Side-chain replacements in a minibinder against a Cuscuta europaea protein

Target, the retrotransposon Copia-like N-terminal domain-containing protein from Cuscuta europaea: MTSNIIFPLNPTEDPSSPYYLHPSDHAGLRIISETLTGENFNAWKKSVTMAFSVKNKMGFLVASIAQPKSEDSVAYSVWYRINALILSWLIYSISPEICSTFLYFTSTKDLWDEIHLCYGKSDGPPCFASKNPLGNIP

Starting minibinder, 68 residues: SLEGLSEEERRLYFALAVIFRQYPPSEDPLEFIKEYFSEEQYKIAKEFTEKAYEENGGKNIYEIVKAN

Structure prediction before any mutation:
């Protein structure tokens, strides 16, 4: 039997769209192989980046997909459901000992940025703000 | 301040807190979370949700975590 090929009319039905969720995409899904412990930030970051790239969700993580305005109620609902789901994937990858400090973030991007501030070392020219007082140079 | 939960149970508890941040008041909390979990994970998530509601005057897990 040939598979049913659907030509999607909206992005939630298009498998190439970042808004598409596979039926197996659940909150407790362990797609990130590293658990963030404070000693493995770079390994954890690479693992998250790989997992979110495979799921086509990097746009939510780096905010190239903008949060919709509230007056666009359908797009608003879709975005918030996906954001909640992928936040749960990210939270599931964080060691329970440090996870509670990150539960209040409403966006995956804000959480991602805060983890970078807390555990990462920033050396980019546009951003010198850091909770790491031992930043290299200049 | 969680009980003697296993590491897996703690992670699930925190995932529930994140999901419940988006909870619309007009929905049954168990029906709301059902779409986010596999059937096996839902059994545990259901227990956590019911226990939170019974022990904390109808508060969901996000509200309990937020208050502490």
């Amino acid at each position: 039997m040939t598979s049913n090929i659907i030509f999607p009319l909206n992005p939630t039905e298009d498998p190439s769209s970042p808004y598409y969720l596979h039926p197996s995409d659940h909150a407790g899904l362990r797609i990130i192989s590293e658990t963030l412990t404070g000693e493995n930030f770079n390994a954890w970051k690479k693992s998250v980046t790989m997992a979110f790239s495979v799921k086509n969700k990097m746009g939510f993580l780096v905010a190239s997909i903008a949060q919709p305005k509230s007056e666009d109620s359908v797009a608003y609902s879709v975005w918030y459901r996906i954001n909640a789901l992928i936040l749960s994937w990210l939270i599931y990858s964080i060691s329970p000992e440090i996870c509670s400090t990150f539960l209040y973030f409403t966006s995956t991007k804000d959480l991602w940025d805060e983890i970078h501030l807390c555990y990462g070392k920033s050396d980019g020219p546009p951003c010198f703000a850091s909770k790491n007082p031992l930043g290299n140079i200049p | 301040s969680l009980e003697g939960l296993s590491e897996e149970e703690r992670r699930l508890y925190f995932a529930l807190a994140v999901i419940f941040r988006q909870y619309p008041p007009s929905e049954d909390p168990l029906e709301f979370i059902k779409e986010y979990f596999s059937e096996e994970q839902y059994k545990i998530a259901k227990e956590f949700t019911e226990k939170a509601y019974e022990e904390n005057g109808g508060k969901n897990i996000y509200e309990i975590v937020k208050a502490n």

The binder's first helix lies along a largely hydrophobic target surface running from Tyr80 and Ala84 past Leu87, Ile91 and Tyr92 to Pro96, Cys99 and Leu103. The binder's second and third helices, with the turn between them, meet the target loop of His26, Ala27 and Gly28. All structures and outcomes here are predictions from a structural model, plausible but untested by experiment.

1. Y23F/Y36L changes the starting design at Tyr23, a loop residue with no lasting target contact, and at Tyr36, which rests on target Arg81 and Leu85 and shares a backbone hydrogen bond with target Ala27. The mutant is predicted to bind more tightly, and both replacements are kept. Phe23 settles against target Trp79, Tyr80, Asn83 and Ala84, while Leu36 retains only the backbone bond. Losing its hydroxyl may let the ring at 23 bury itself, though either replacement could be responsible.

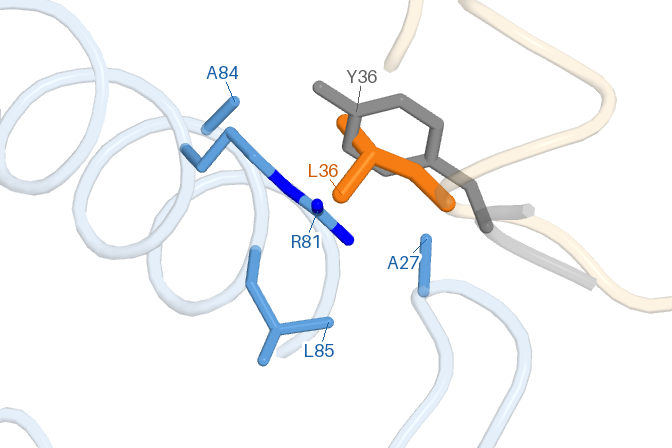
Y36L beside target Ala27, Arg81 and Leu85, with the old side chain gray, the new one orange and target residues blue. Each close-up shows one of several predicted models, with close polar atoms joined by dashes; the text goes by what most predictions agree on, which may be fewer bonds.

2. R11V/R21M replaces two arginines in the first helix. Arg11 lies against target Tyr92 and Pro96, near target Arg30, and hydrogen-bonds to the target backbone at Tyr92 and Ile94; Arg21 bonds to it at Leu103. This mutant scores far below the best design so far. The model cannot place it reliably, perhaps because neither new side chain can supply those hydrogen bonds.

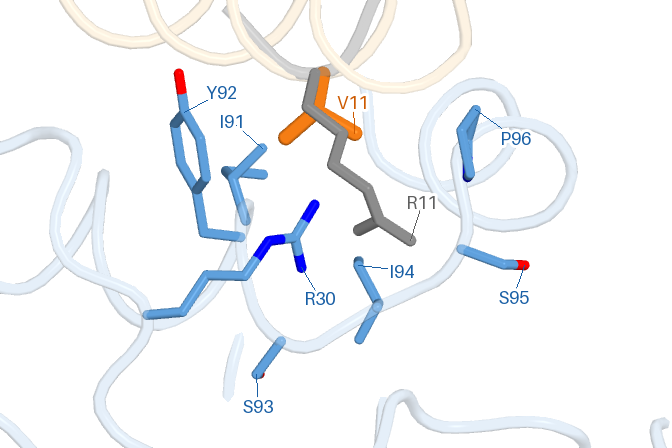
R11V with target Arg30, Tyr92, Ile94 and Pro96.

3. R10E/S38D alters Arg10, which grazes target Pro96, and Ser38, which meets target His26 from the turn. The pair underperforms in silico. Glu10 and Asp38 lie against the same partners, and binder Gln41 gains contact with target Gly28, so the contacts do not explain the decline. Repulsion between Glu10 and target Glu97 is one possibility.

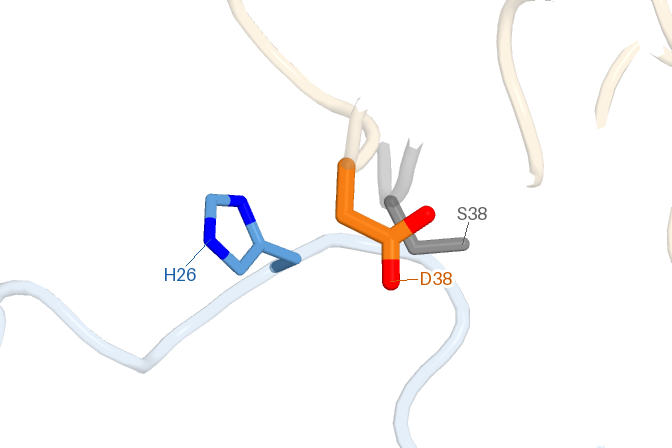
S38D next to target His26.

4. F14Q/R21V changes Phe14, seated on target Pro96, Cys99 and Leu103, and Arg21, bonded to the backbone of that leucine. Predicted binding is much weaker, and no dependable arrangement emerges. Polar glutamine is probably a poor substitute for a ring on this hydrophobic patch, although losing Arg21 may also matter.

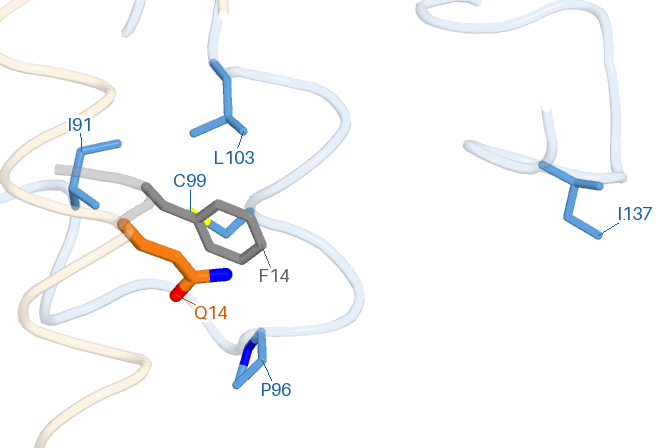
F14Q among target Ile91, Pro96, Cys99 and Leu103.

5. S38I/A45L replaces Ser38, beside target His26, and Ala45, a third-helix residue with no regular target partner. The mutant outperforms the best design so far in silico and takes its place. Ile38 stays on His26 and Leu45 remains off the interface, while binder Glu8 and Leu12 pick up target Tyr92. Isoleucine may cover the histidine ring better, or leucine may steady the binder's helices.

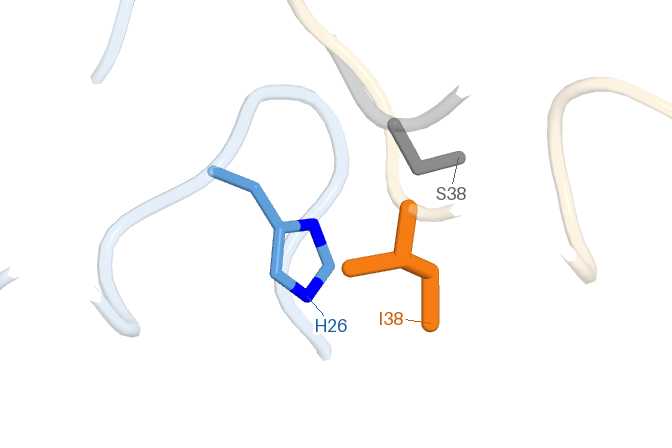
S38I next to target His26.

6. Q22K/Q41I exchanges Gln22, which touches target Ala84 and Thr106, and Gln41, which hydrogen-bonds to target His26 and the backbone of target Gly28. The result scores far below the best design so far. Lys22 reaches target Leu87 and Phe105, Ile41 only skims the target loop, and the binder shifts, pulling its Glu7 and Arg10 off target Pro96. Both the shift and the lost hydrogen bonds are plausible causes.

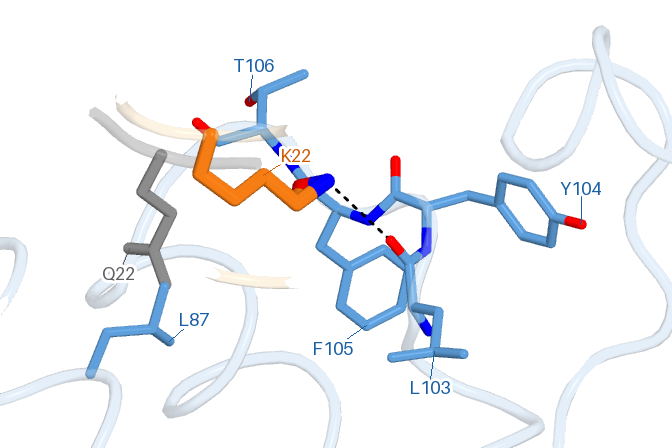
Q22K with target Leu87, Phe105 and Thr106, the old binder overlaid on the new pose.

7. Q22M/F32V changes Gln22, still against target Ala84 and Thr106, and Phe32, a second-helix residue without a persistent target contact. Binding is predicted to be tighter, and both replacements carry forward. Met22 keeps those partners and adds target Tyr80, through packing and a hydrogen bond involving its own backbone. Binder Glu35 also gains a salt bridge with target Arg81. Flexible, nonpolar methionine seems to fit this site, though Val32 may contribute indirectly.

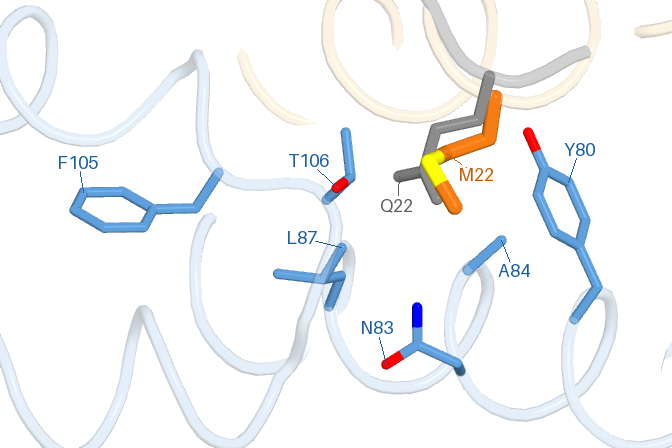
Q22M among target Tyr80, Ala84 and Thr106.

8. M22Q/P25S reverts Met22, which contacts target Tyr80, Ala84 and Thr106, and replaces Pro25, a loop residue off the interface. The mutant scores below the best design so far. Gln22 bonds to the backbone of Thr106 but loses Tyr80, and the binder moves, bringing its Tyr13 and Ala17 onto target Leu134. This supports a preference for methionine, although removing proline could also loosen the loop.

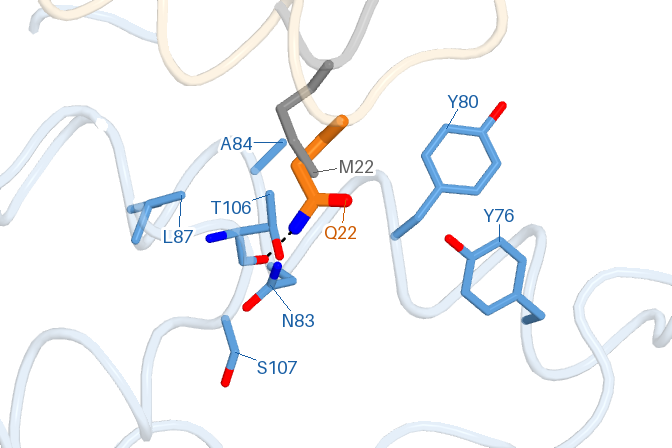
M22Q with target Tyr80, Ala84 and Thr106.

9. R11L/Q41V replaces Arg11, which lies on target Thr35, Tyr92 and Pro96 and bonds to the Tyr92 backbone, and Gln41, bonded to target His26 and Gly28. It underperforms by a wide margin in silico. No reliable binding mode is found, likely because nonpolar side chains cannot reproduce the hydrogen bonds at either site.

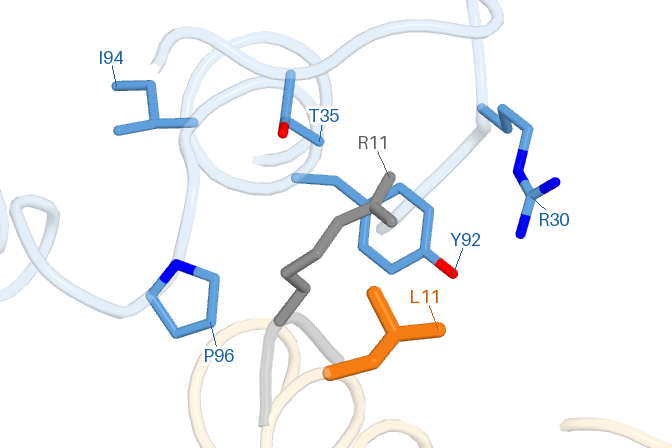
R11L overlaid on the earlier design's pose, with target Thr35, Tyr92 and Pro96.

10. L12R/R21K alters Leu12, which brushes target Tyr92, and Arg21, now lying along target Tyr104 and Thr106. The mutant is predicted to bind far more weakly. Both new side chains make only glancing contact, and binder Gln41 loses its hydrogen bonds to the target loop. Lysine may lack the reach and flat surface of arginine, but the added charge at 12 could share the blame.

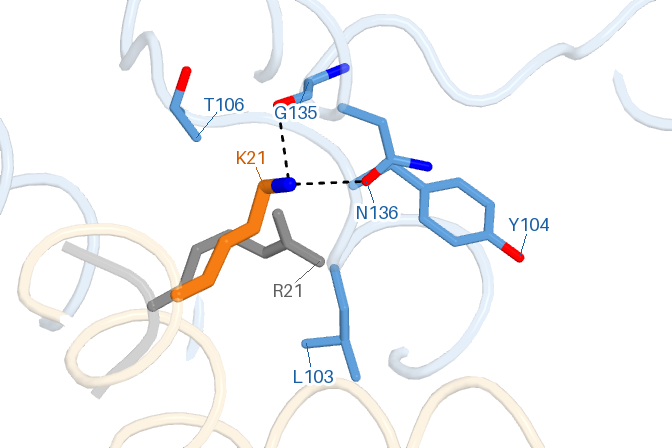
R21K near target Leu103, Tyr104 and Thr106.

11. E7K/E8K reverses the charges of Glu7, on target Pro96 and close to target Glu97, and Glu8, salt-bridged to target Arg30. It scores about level with the best design so far and is not adopted. Lys7 forms a salt bridge with Glu97, while Lys8 gives up Arg30 and just reaches target Tyr92. The gain and the loss may cancel, or these charges may matter little.

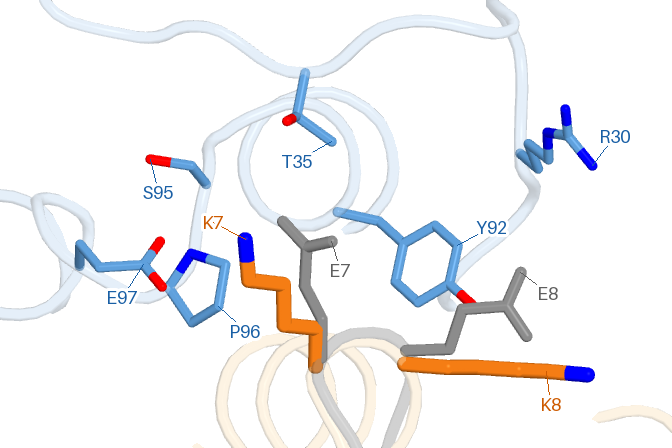
E7K/E8K with target Arg30, Tyr92, Pro96 and Glu97.

12. E7T/F14I changes Glu7, beside target Pro96, and Phe14, which spans target Pro96, Cys99 and Leu103. A large drop in predicted binding follows. Thr7 still touches Pro96, whereas Ile14 trades it for target Ile91. Since position 7 tolerates lysine in the previous mutant, the lost ring is the likelier cause, suggesting that position 14 needs shape as well as hydrophobicity.

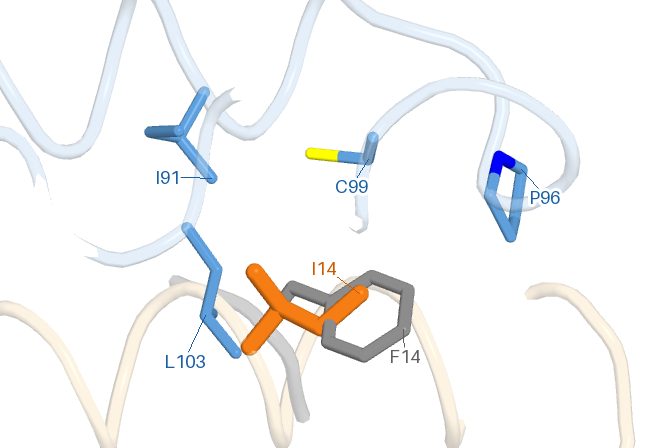
F14I among target Ile91, Pro96, Cys99 and Leu103.

13. E8H/F37Y replaces Glu8, paired with target Arg30, and Phe37, which rests on target Ala27 from the turn. This mutant scores far below the best design so far, and its placement is uncertain. Tyrosine's hydroxyl may be hard to accommodate against the target loop, though the loss of Glu8 clouds that reading.

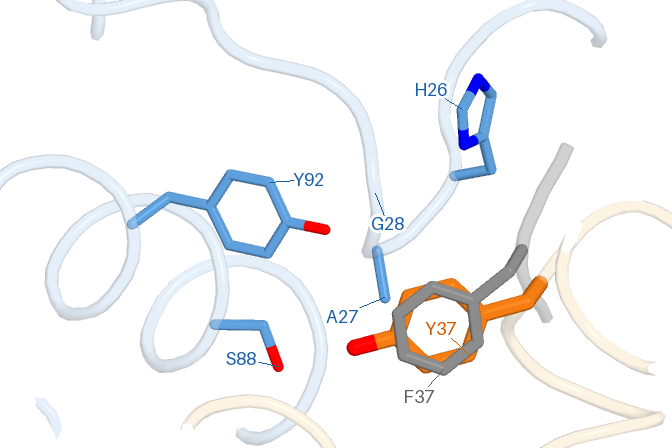
F37Y with target His26, Ala27 and Gly28.

14. E8D/A15E shortens Glu8, the partner of target Arg30, and enlarges Ala15, which lightly touches target Gly28, Ser88 and Ile91. The pair is predicted to bind much more weakly and yields no trustworthy complex. Aspartate preserves the charge at 8, so suspicion falls on Glu15, which probably forces bulk and charge into a tight space.

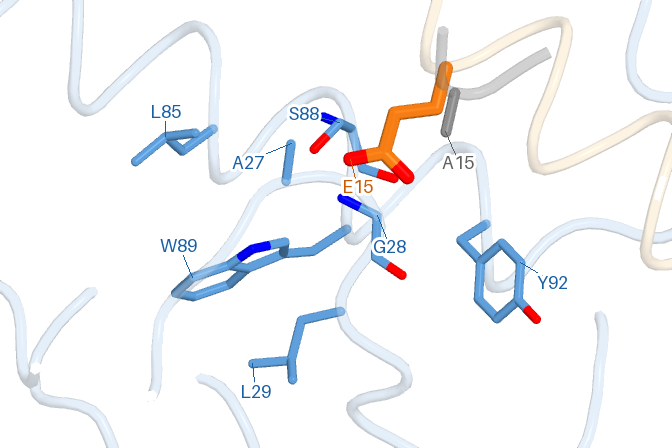
A15E overlaid on the earlier design's pose, with target Gly28, Ser88 and Tyr92.

15. F37Y/N68Q alters Phe37, on target Ala27, and the terminal Asn68, which has no stable target contact. In silico it greatly underperforms the best design so far, with no well-defined placement. The mild change at 68 is an unlikely cause, which strengthens the inference that position 37 cannot accept the hydroxyl.

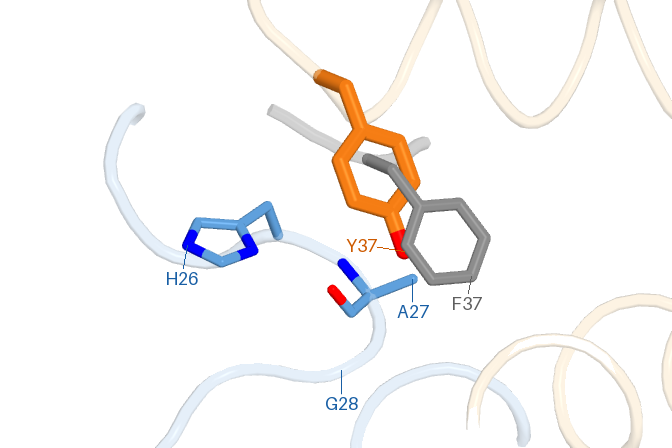
F37Y overlaid on the earlier design's pose, with target His26, Ala27 and Gly28.

16. M22L/F37I exchanges Met22, against target Tyr80, Ala84 and Thr106, and Phe37, against target Ala27. The mutant scores far below the best design so far. Leu22 preserves methionine's contacts, but Ile37 leaves Ala27 and merely grazes target His26 and Gly28, while binder Gln41 loses its bond to His26. That pattern points to position 37, without clearing Leu22.

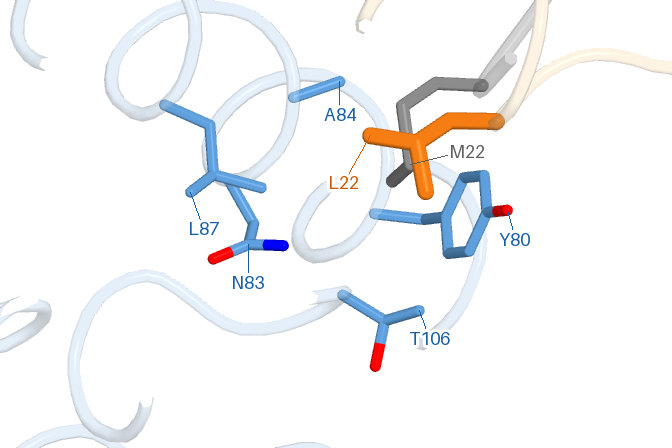
M22L among target Tyr80, Ala84 and Thr106.

The best design overall is mutant 7, which carries Q22M/Y23F/F32V/Y36L/S38I/A45L. It is predicted to bind far more tightly than the start, with a confidently modelled interface.

Final sequence: SLEGLSEEERRLYFALAVIFRMFPPSEDPLEVIKELFIEEQYKILKEFTEKAYEENGGKNIYEIVKAN

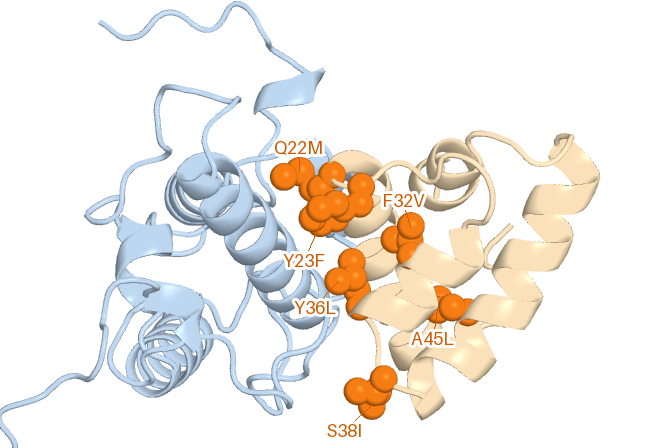
The final complex, with the target pale blue, the binder pale orange and side chains that differ from the start as orange spheres.

Because the replacements come in pairs, preferences at single positions are inferences. Along the binder's first helix, the predictions favor Arg11 bonding to the backbone of target Tyr92, Phe14 covering target Pro96, Cys99 and Leu103, a small residue at 15, and Arg21 along target Tyr104 and Thr106. Binder Val18 and Ile19 add nonpolar contact but are untested. Near target Tyr80 and Ala84, hydrophobic Met22 and Phe23 are favored. At the target's His26 to Gly28 loop, the model prefers binder Phe37, nonpolar Ile38 and hydrogen-bonding Gln41, alongside the backbone bond from position 36.

Binder positions 7 and 8 tolerate a joint charge reversal. The predictions disfavor removing the rings at 14 or 37, adding a hydroxyl at 37, placing glutamate at 15 or lysine at 22, pairing acidic residues at 10 and 38, and making 11, 21 or 41 nonpolar.